Side-chain choices for a minibinder against phosphoribosyl-ATP pyrophosphohydrolase

The starting design is a 91-residue minibinder that lays its second and third helices, and the loop after them, against phosphoribosyl-ATP pyrophosphohydrolase from Alcanivorax. Every structure and binding outcome here comes from computation, not experiment.

Starting design: MTIEELAERIREELGEISRKKEALKYFKKVYNEVTEDKQYRLVFELYKYVLHRLRAPYNPYLGIDEEDDDNKITEEDRAVLSAIIEEFLNE

Target: MAIKSNNSNFHRVAEFHRAFSLPVEPQPVVPDDATVRLRLALLLEEFYELVEATCQEVSEGQRKFLMTLAQAREQLEELEGFQVDLVEVADALTDINYVTYGAGHTFGIDLNACCKEVHRSNMSKLGADGQPVKDERGKVLKGPAYSPPSLAQVLANQAGGAE

Backbone model:
Amino acid sequence: MAIKSNNSNFHRVAEFHRAFSLPVEPQPVVPDDATVRLRLALLLEEFYELVEATCQEVSEGQRKFLMTLAQAREQLEELEGFQVDLVEVADALTDINYVTYGAGHTFGIDLNACCKEVHRSNMSKLGADGQPVKDERGKVLKGPAYSPPSLAQVLANQAGGAE
Amino acid sequence: MTIEELAERIREELGEISRKKEALKYFKKVYNEVTEDKQYRLVFELYKYVLHRLRAPYNPYLGIDEEDDDNKITEEDRAVLSAIIEEFLNE
Repeated sequence: MAIKSNNSNFHRVAEFHRAFSLPVEPQPVVPDDATVRLRLALLLEEFYELVEATCQEVSEGQRKFLMTLAQAREQLEELEGFQVDLVEVADALTDINYVTYGAGHTFGIDLNACCKEVHRSNMSKLGADGQPVKDERGKVLKGPAYSPPSLAQVLANQAGGAE
Repeated sequence: MTIEELAERIREELGEISRKKEALKYFKKVYNEVTEDKQYRLVFELYKYVLHRLRAPYNPYLGIDEEDDDNKITEEDRAVLSAIIEEFLNE
């Protein structure tokens, strides 16, 4: 495939955003404070999960660090008055992607294959009509065809392929 | 405070909390008040359980509403939380 992995994954996420009525902005824009806060919170939550994944039996120090991240997540919800510099945001997001892929290579994890599988799972949340399934309060539910991601299978396929 | 005293406090105070997000804030508060390793471990395991139960039904990317049924502490959740406490009391 001629498409670079970052471009391909970026398009997958755009497909997910469109399907679930999330933003896909055609031009650079500074969103409102609530949206900035949400995007920062999502990244912090995923970082917490990454740290937790390296701590199957949690030491005192690791427990303390995880609780610090949990408290930082709450403090993030209280932030207001963001003064966004889009060039610096673009640089920071790019660096986050770069070091994330560096971590993937360090653990021997094919993050492109993982993203493809996670994307398949996220898109399987759509109903049979190709639309999000919502409860009576408008909250998005998992559609009847939903299946969770099988990253264990992705990693197993890598081990077989390395033969 | 002893682990027994902490367990009794948590049972009483958590019994007044109906939402997982509130329980997470409660456990973070208690974590800052305790001083013994066994106390830290108990509070962390309770926090961890509630956090995973809050996240399990939904991708965090799509968010969870404060009034979401998944934000409510279920009878099953309370049974598991109680079992965690009992395990630490019997340690």

Binder Y31, F44 and Y47 gather around target M67, while binder L51, H52 and R55 meet target Y48, E52 and E49, respectively. The binder's loop reaches target F16 and the stretch around R137 and K139. All mutations are in the binder, and each design is made from and compared with the incumbent, the best design so far.

What happens in design 1, with Y to L at position 40 and D to S at position 68?

Result: The pair is expected to make little difference, so the start remains the incumbent. On helix 3, leucine only grazes target R63, as tyrosine does. In the loop, serine gives up the salt bridge to target K139, while binder K25 gains contact with target E74. That bridge appears dispensable in this setting.

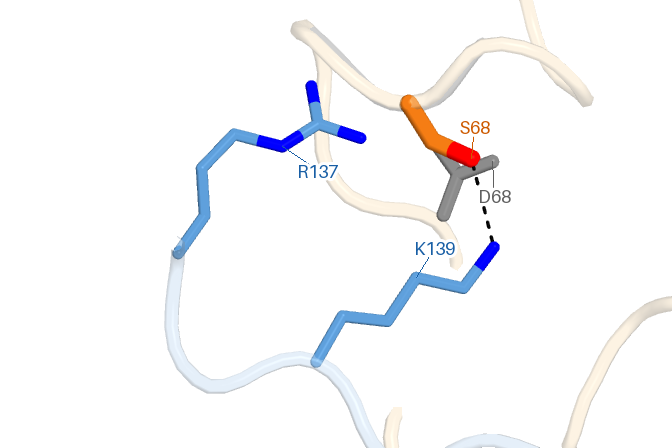
D to S at position 68 beside target R137 and K139, with the old side chain gray, the new one orange and the target's residues blue. Each close-up shows one of several predicted models, with close polar atoms joined by dashes; some don't hold up in repeat predictions, and the text doesn't count them.

How does design 2 fare with F to S at position 44 and I to M at position 64?

Result: These mutations are expected to hurt badly and are dropped. In the incumbent, F44 on helix 3 nestles against target V58, R63, L66 and M67, whereas loop residue I64 has no steady partner. The variant cannot be placed reliably, but a small polar serine would plausibly leave that largely greasy patch uncovered.

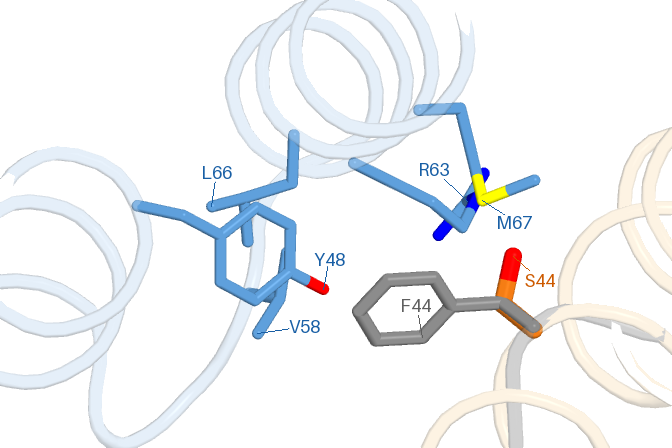
F to S at position 44, overlaid on the incumbent's pose, with target Y48, V58, R63, L66 and M67.

What follows in design 3 from F to E at position 44 and Y to F at position 47?

Result: The combination is expected to hurt, and the incumbent stays. No dependable pose emerges. Glutamate would bring a charge to the hydrophobic surface under F44, while phenylalanine keeps the ring that binder Y47 rests on target M67 and A70. Position 44 is the likelier cause, though it is not isolated.

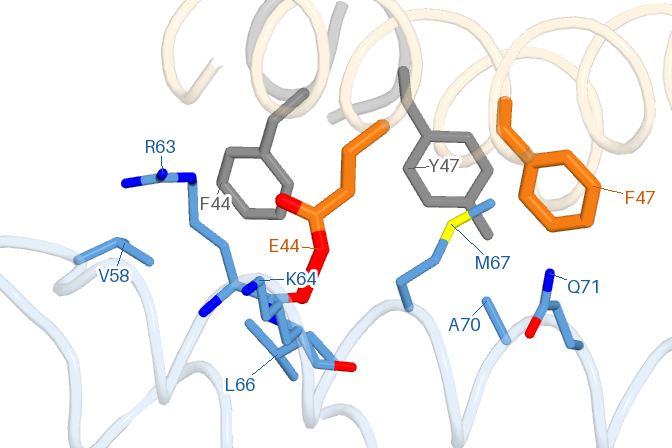
F to E at position 44 and Y to F at position 47, near target V58, R63, L66, M67 and A70.

What about design 4, with Y to R at position 31 and G to S at position 63?

Result: This is expected to hurt severely and is not kept. Binder Y31, on helix 2, lies against target R63 and M67, and binder G63 makes no lasting contact from its loop. The new arrangement is uncertain. Arginine might be repelled by target R63, or losing glycine might restrict the loop.

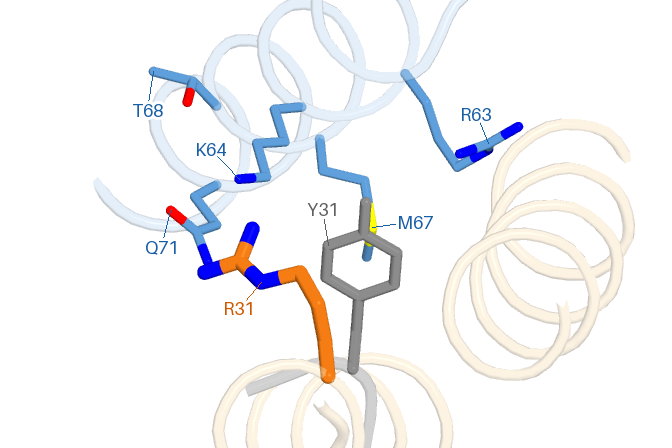
Y to R at position 31, with target R63, K64, M67 and Q71.

Where do P to A at position 57 and Y to R at position 58 leave design 5?

Result: No real change is expected, and the incumbent holds. Alanine, at the end of helix 3, loses a faint contact with target K142. In the loop, arginine trades tyrosine's packing against target K139 and L141 for a salt bridge to target E45, which may be a roughly even exchange.

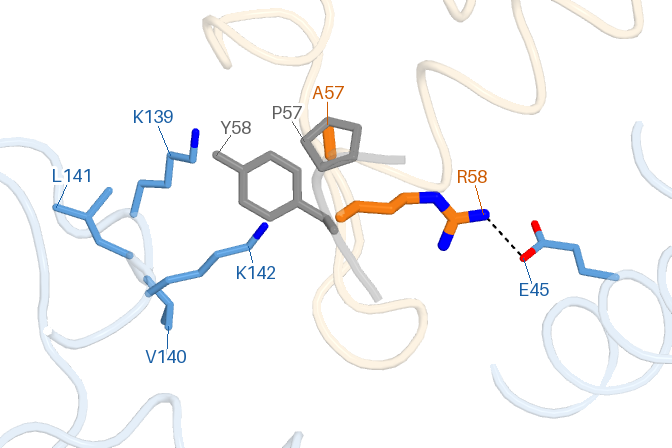
P to A at position 57 and Y to R at position 58, near target E45, K139, L141 and K142.

How does design 6 compare, given Y to E at position 40 and K to R at position 48?

Result: The pair is expected to help, and design 6 becomes the incumbent. Both helix 3 positions move from glancing contacts to salt bridges, E40 with target R63 and R48 with target E52. Better charge pairing probably explains the gain, even though E40 also sits near the like charge of target E60.

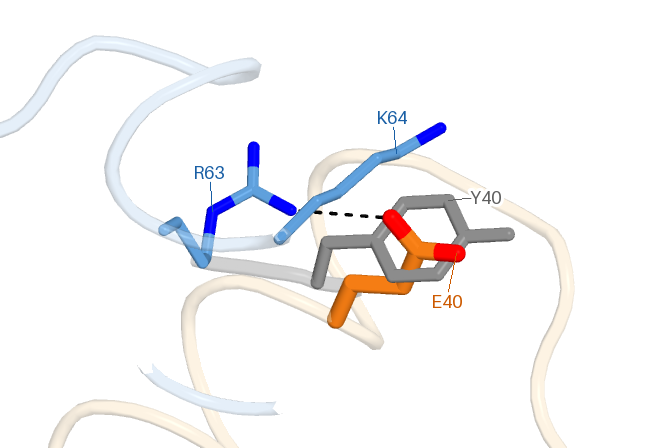
Y to E at position 40, beside target R63 and K64.

What comes of design 7, with E to Q at position 40, F to E at position 44 and Y to Q at position 58?

Result: Together they are expected to hurt greatly, so design 6 stays. The variant has no trustworthy pose. It removes the charge that pairs with target R63, the ring covering the patch around target L66, and a tyrosine that now only skims target N122 and P149. Losing F44 is the leading suspect.

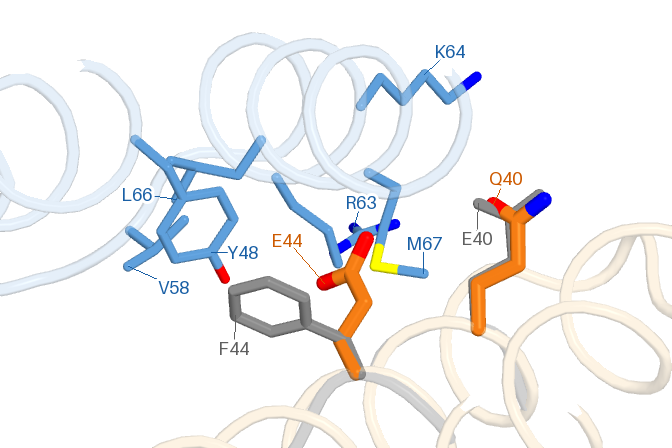
F to E at position 44 and E to Q at position 40, overlaid on the incumbent's pose, with target V58, R63, L66 and M67.

What do E to A at position 40 and D to S at position 68 do in design 8?

Result: They are expected to be about neutral and are not carried forward. The salt bridges to target R63 and K139 both give way to slight contacts. Since E40 can go at little apparent cost, R48 may be the more useful half of design 6.

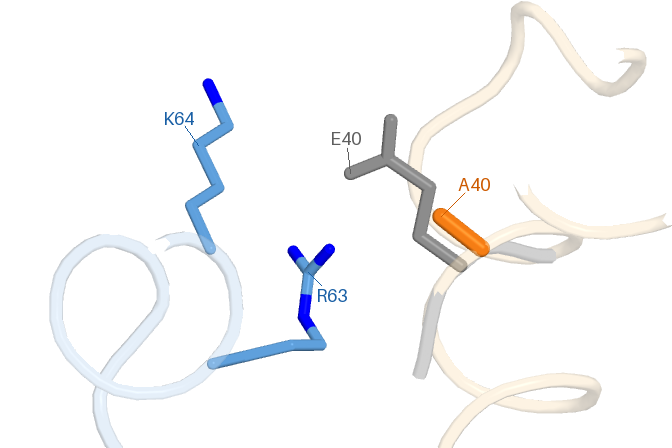
E to A at position 40, beside target R63 and K64.

How does design 9 do with F to Q at position 44 and Y to I at position 47?

Result: It is set aside, as the mutations are expected to hurt badly. Both original rings lie against target M67, and without them the binder finds no reliable placement. Polar glutamine and the shorter, branched isoleucine presumably cannot supply the same broad packing surface.

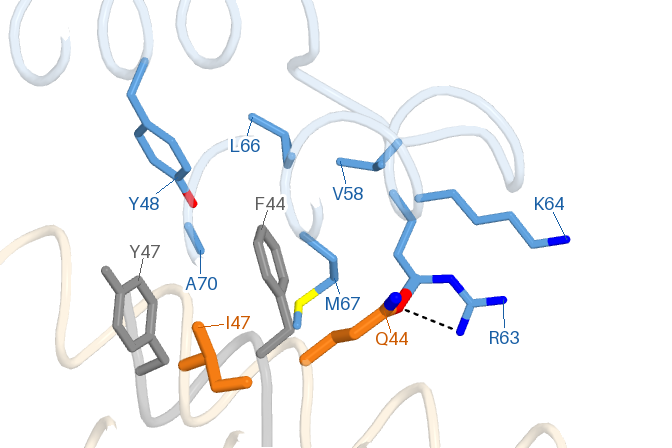
F to Q at position 44 and Y to I at position 47, near target V58, R63, L66, M67 and A70.

What is the effect in design 10 of F to P at position 44 and D to I at position 70?

Result: The pair is expected to hurt heavily, leaving design 6 in place. Proline removes the ring and, lacking a backbone NH, may disturb helix 3. Isoleucine cannot keep the salt bridge from loop residue D70 to target K139. With the new pose unresolved, these explanations remain inferences.

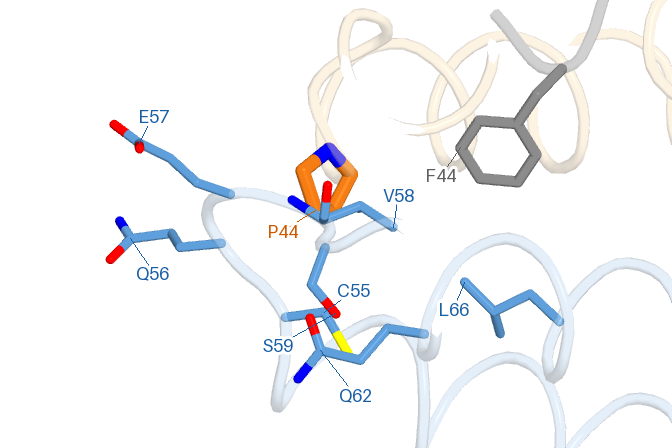
F to P at position 44, overlaid on the incumbent's pose, with target V58, S59, Q62 and L66.

Where does design 11 land with K to L at position 28, E to S at position 40 and R to K at position 48?

Result: The set is expected to help, making design 11 the incumbent. On helix 2, leucine gives up lysine's salt bridge to target E74 but lies against target M67, A70 and E74. S40 and K48 lose their bridges to target R63 and E52. The added hydrophobic packing plausibly outweighs these losses, although L28 is not tested alone.

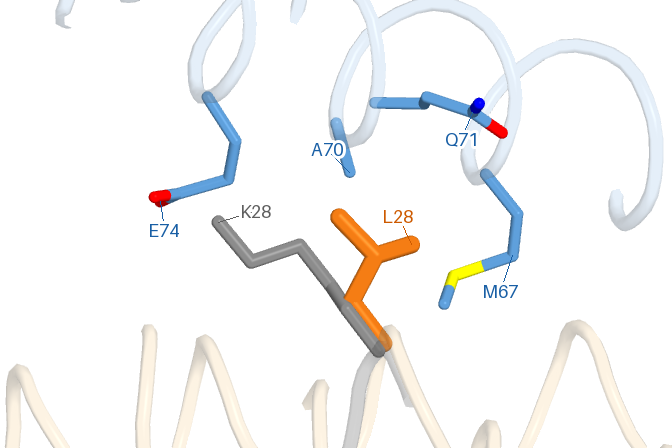
K to L at position 28, with target M67, A70, Q71 and E74.

What happens when design 12 takes K to R at position 48 and P to E at position 57?

Result: These mutations are expected to help, and design 12 takes over as incumbent. R48 restores the salt bridge to target E52, while E57 has no stable contact where proline brushed target K125. Elsewhere, binder R41 approaches the like charge of target R63, and binder Y61 leaves target L42. As in design 6, arginine's reach and broad charged tip seem to suit E52.

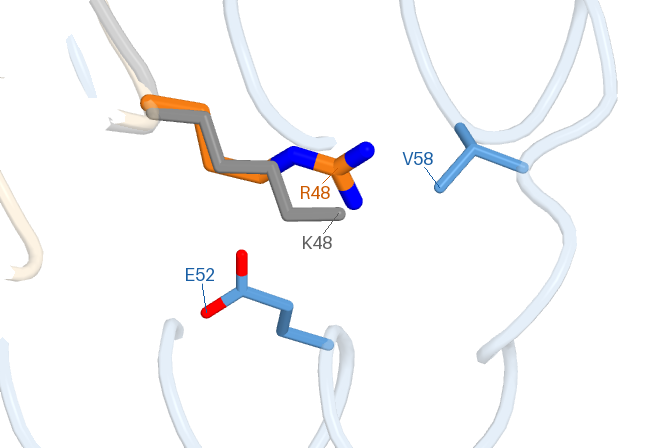
K to R at position 48, beside target E52 and V58.

How does design 13 fare with F to W at position 44, Y to V at position 47 and L to S at position 62?

Result: The trio is expected to hurt greatly and is discarded. Tryptophan meets the same target residues as phenylalanine, but valine loses target A70, and serine in the loop loses target F16 and F20 and scarcely reaches V140. The binder shifts, and its R48 bridge breaks. Thinner packing, tryptophan's bulk or both could be responsible.

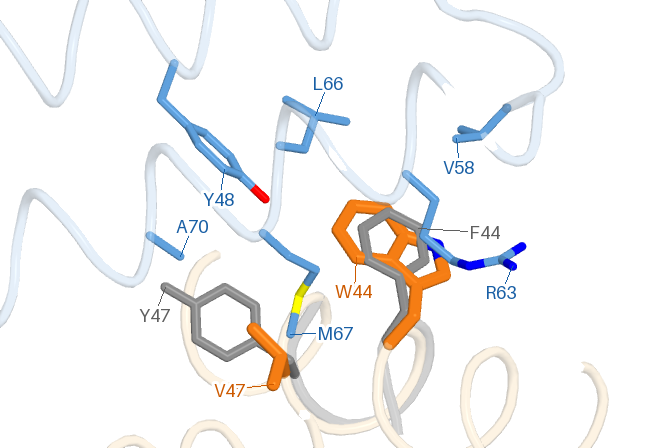
F to W at position 44 and Y to V at position 47, near target V58, R63, L66, M67 and A70.

What of design 14, with Y to F at position 31, L to S at position 51 and H to R at position 52?

Result: This is expected to hurt, so design 12 remains. F31 still covers target M67, but serine on helix 3 loses leucine's contact with target Y48. Binder R52 replaces histidine's hydrogen bond to target E52 with a salt bridge, while binder R48 loses its own. New hydrogen bonds from binder S40 and Y47 to target R63 and R73 apparently do not compensate.

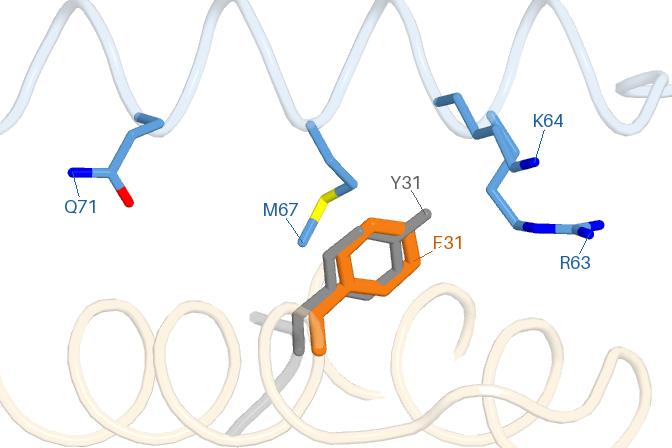
Y to F at position 31, with target R63, K64, M67 and Q71.

What follows in design 15 from D to A at position 37, R to M at position 55 and D to V at position 68?

Result: The mutations are expected to hurt, and none is kept. Helix 3 loses its salt bridges to target R63 and E49, and the loop loses D68's bridge to target K139. Because designs 1 and 8 tolerate losing D68, the cost more likely lies at position 37 or 55, though valine could bring its own penalty.

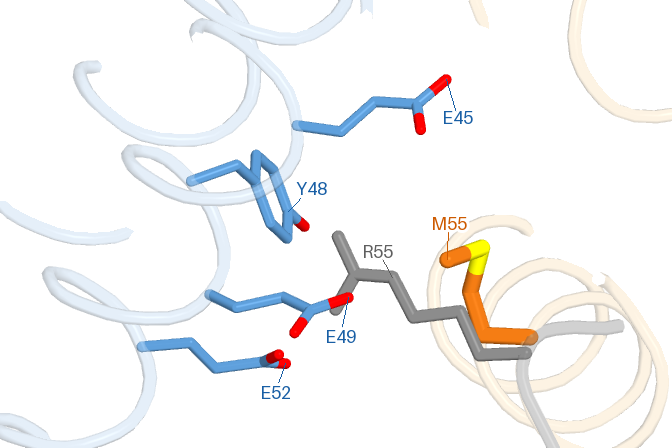
R to M at position 55, with target E45, Y48, E49 and E52.

How does design 16 compare, with S to W at position 40, F to L at position 44 and R to W at position 55?

Result: The incumbent stands, since this set is expected to hurt severely. In a shifted pose, W40 lies against target E60 and R63, and W55 exchanges the bridge to target E49 for contacts with target E45 and Y48. Leucine keeps target R63 and M67 but misses V58 and L66, suggesting that hydrophobicity alone is not enough at position 44.

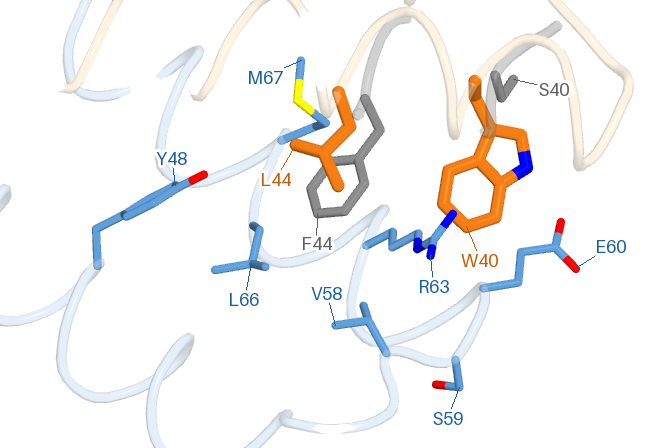
F to L at position 44 and S to W at position 40, near target V58, E60, R63, L66 and M67.

What do R to K at position 19 and Y to W at position 31 do in design 17?

Result: They are expected neither to help nor to hurt, and the incumbent is unchanged. Loop position 19 has no consistent target contact either way. Tryptophan keeps target M67 and adds R63 and K64, but binder R48 loses its bridge to target E52, perhaps offsetting the wider packing.

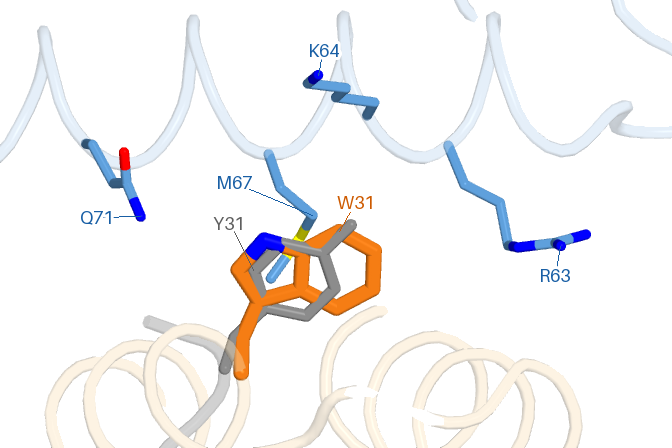
Y to W at position 31, with target R63, K64, M67 and Q71.

The best design overall is design 12, which has a confidently modelled interface and is predicted to be far better than the start. It carries K to L at position 28, Y to S at position 40, K to R at position 48 and P to E at position 57.

Final design: MTIEELAERIREELGEISRKKEALKYFLKVYNEVTEDKQSRLVFELYRYVLHRLRAEYNPYLGIDEEDDDNKITEEDRAVLSAIIEEFLNE

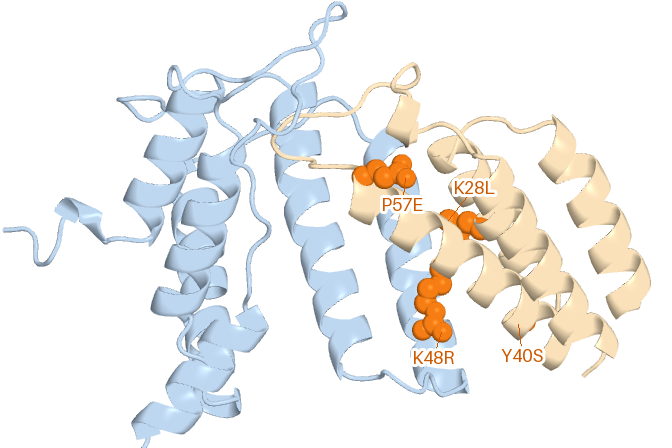
The whole final complex, with the target pale blue, the binder pale orange and side chains that differ from the start as orange spheres.

The predictions favor a binder that covers the target's hydrophobic surface from V58 and L66 through M67 to A70. That means phenylalanine at position 44, supported by tyrosine at 47, leucine at 28 and an aromatic ring at 31. Every design replacing F44 fares worse, although each also carries other mutations. Leucines at 51 and 62 appear worth keeping for target Y48 and for target F16, F20 and V140, respectively.

Around this packing, the predictions favor arginine at 48 facing target E52 and, less certainly, arginine at 55 facing target E49 and aspartate at 37 facing target R63. Salt bridges from positions 40 and 68 seem optional. The changes to avoid are replacing F44, putting small or polar side chains at the hydrophobic contacts, and stripping the charges from positions 37 and 55 together.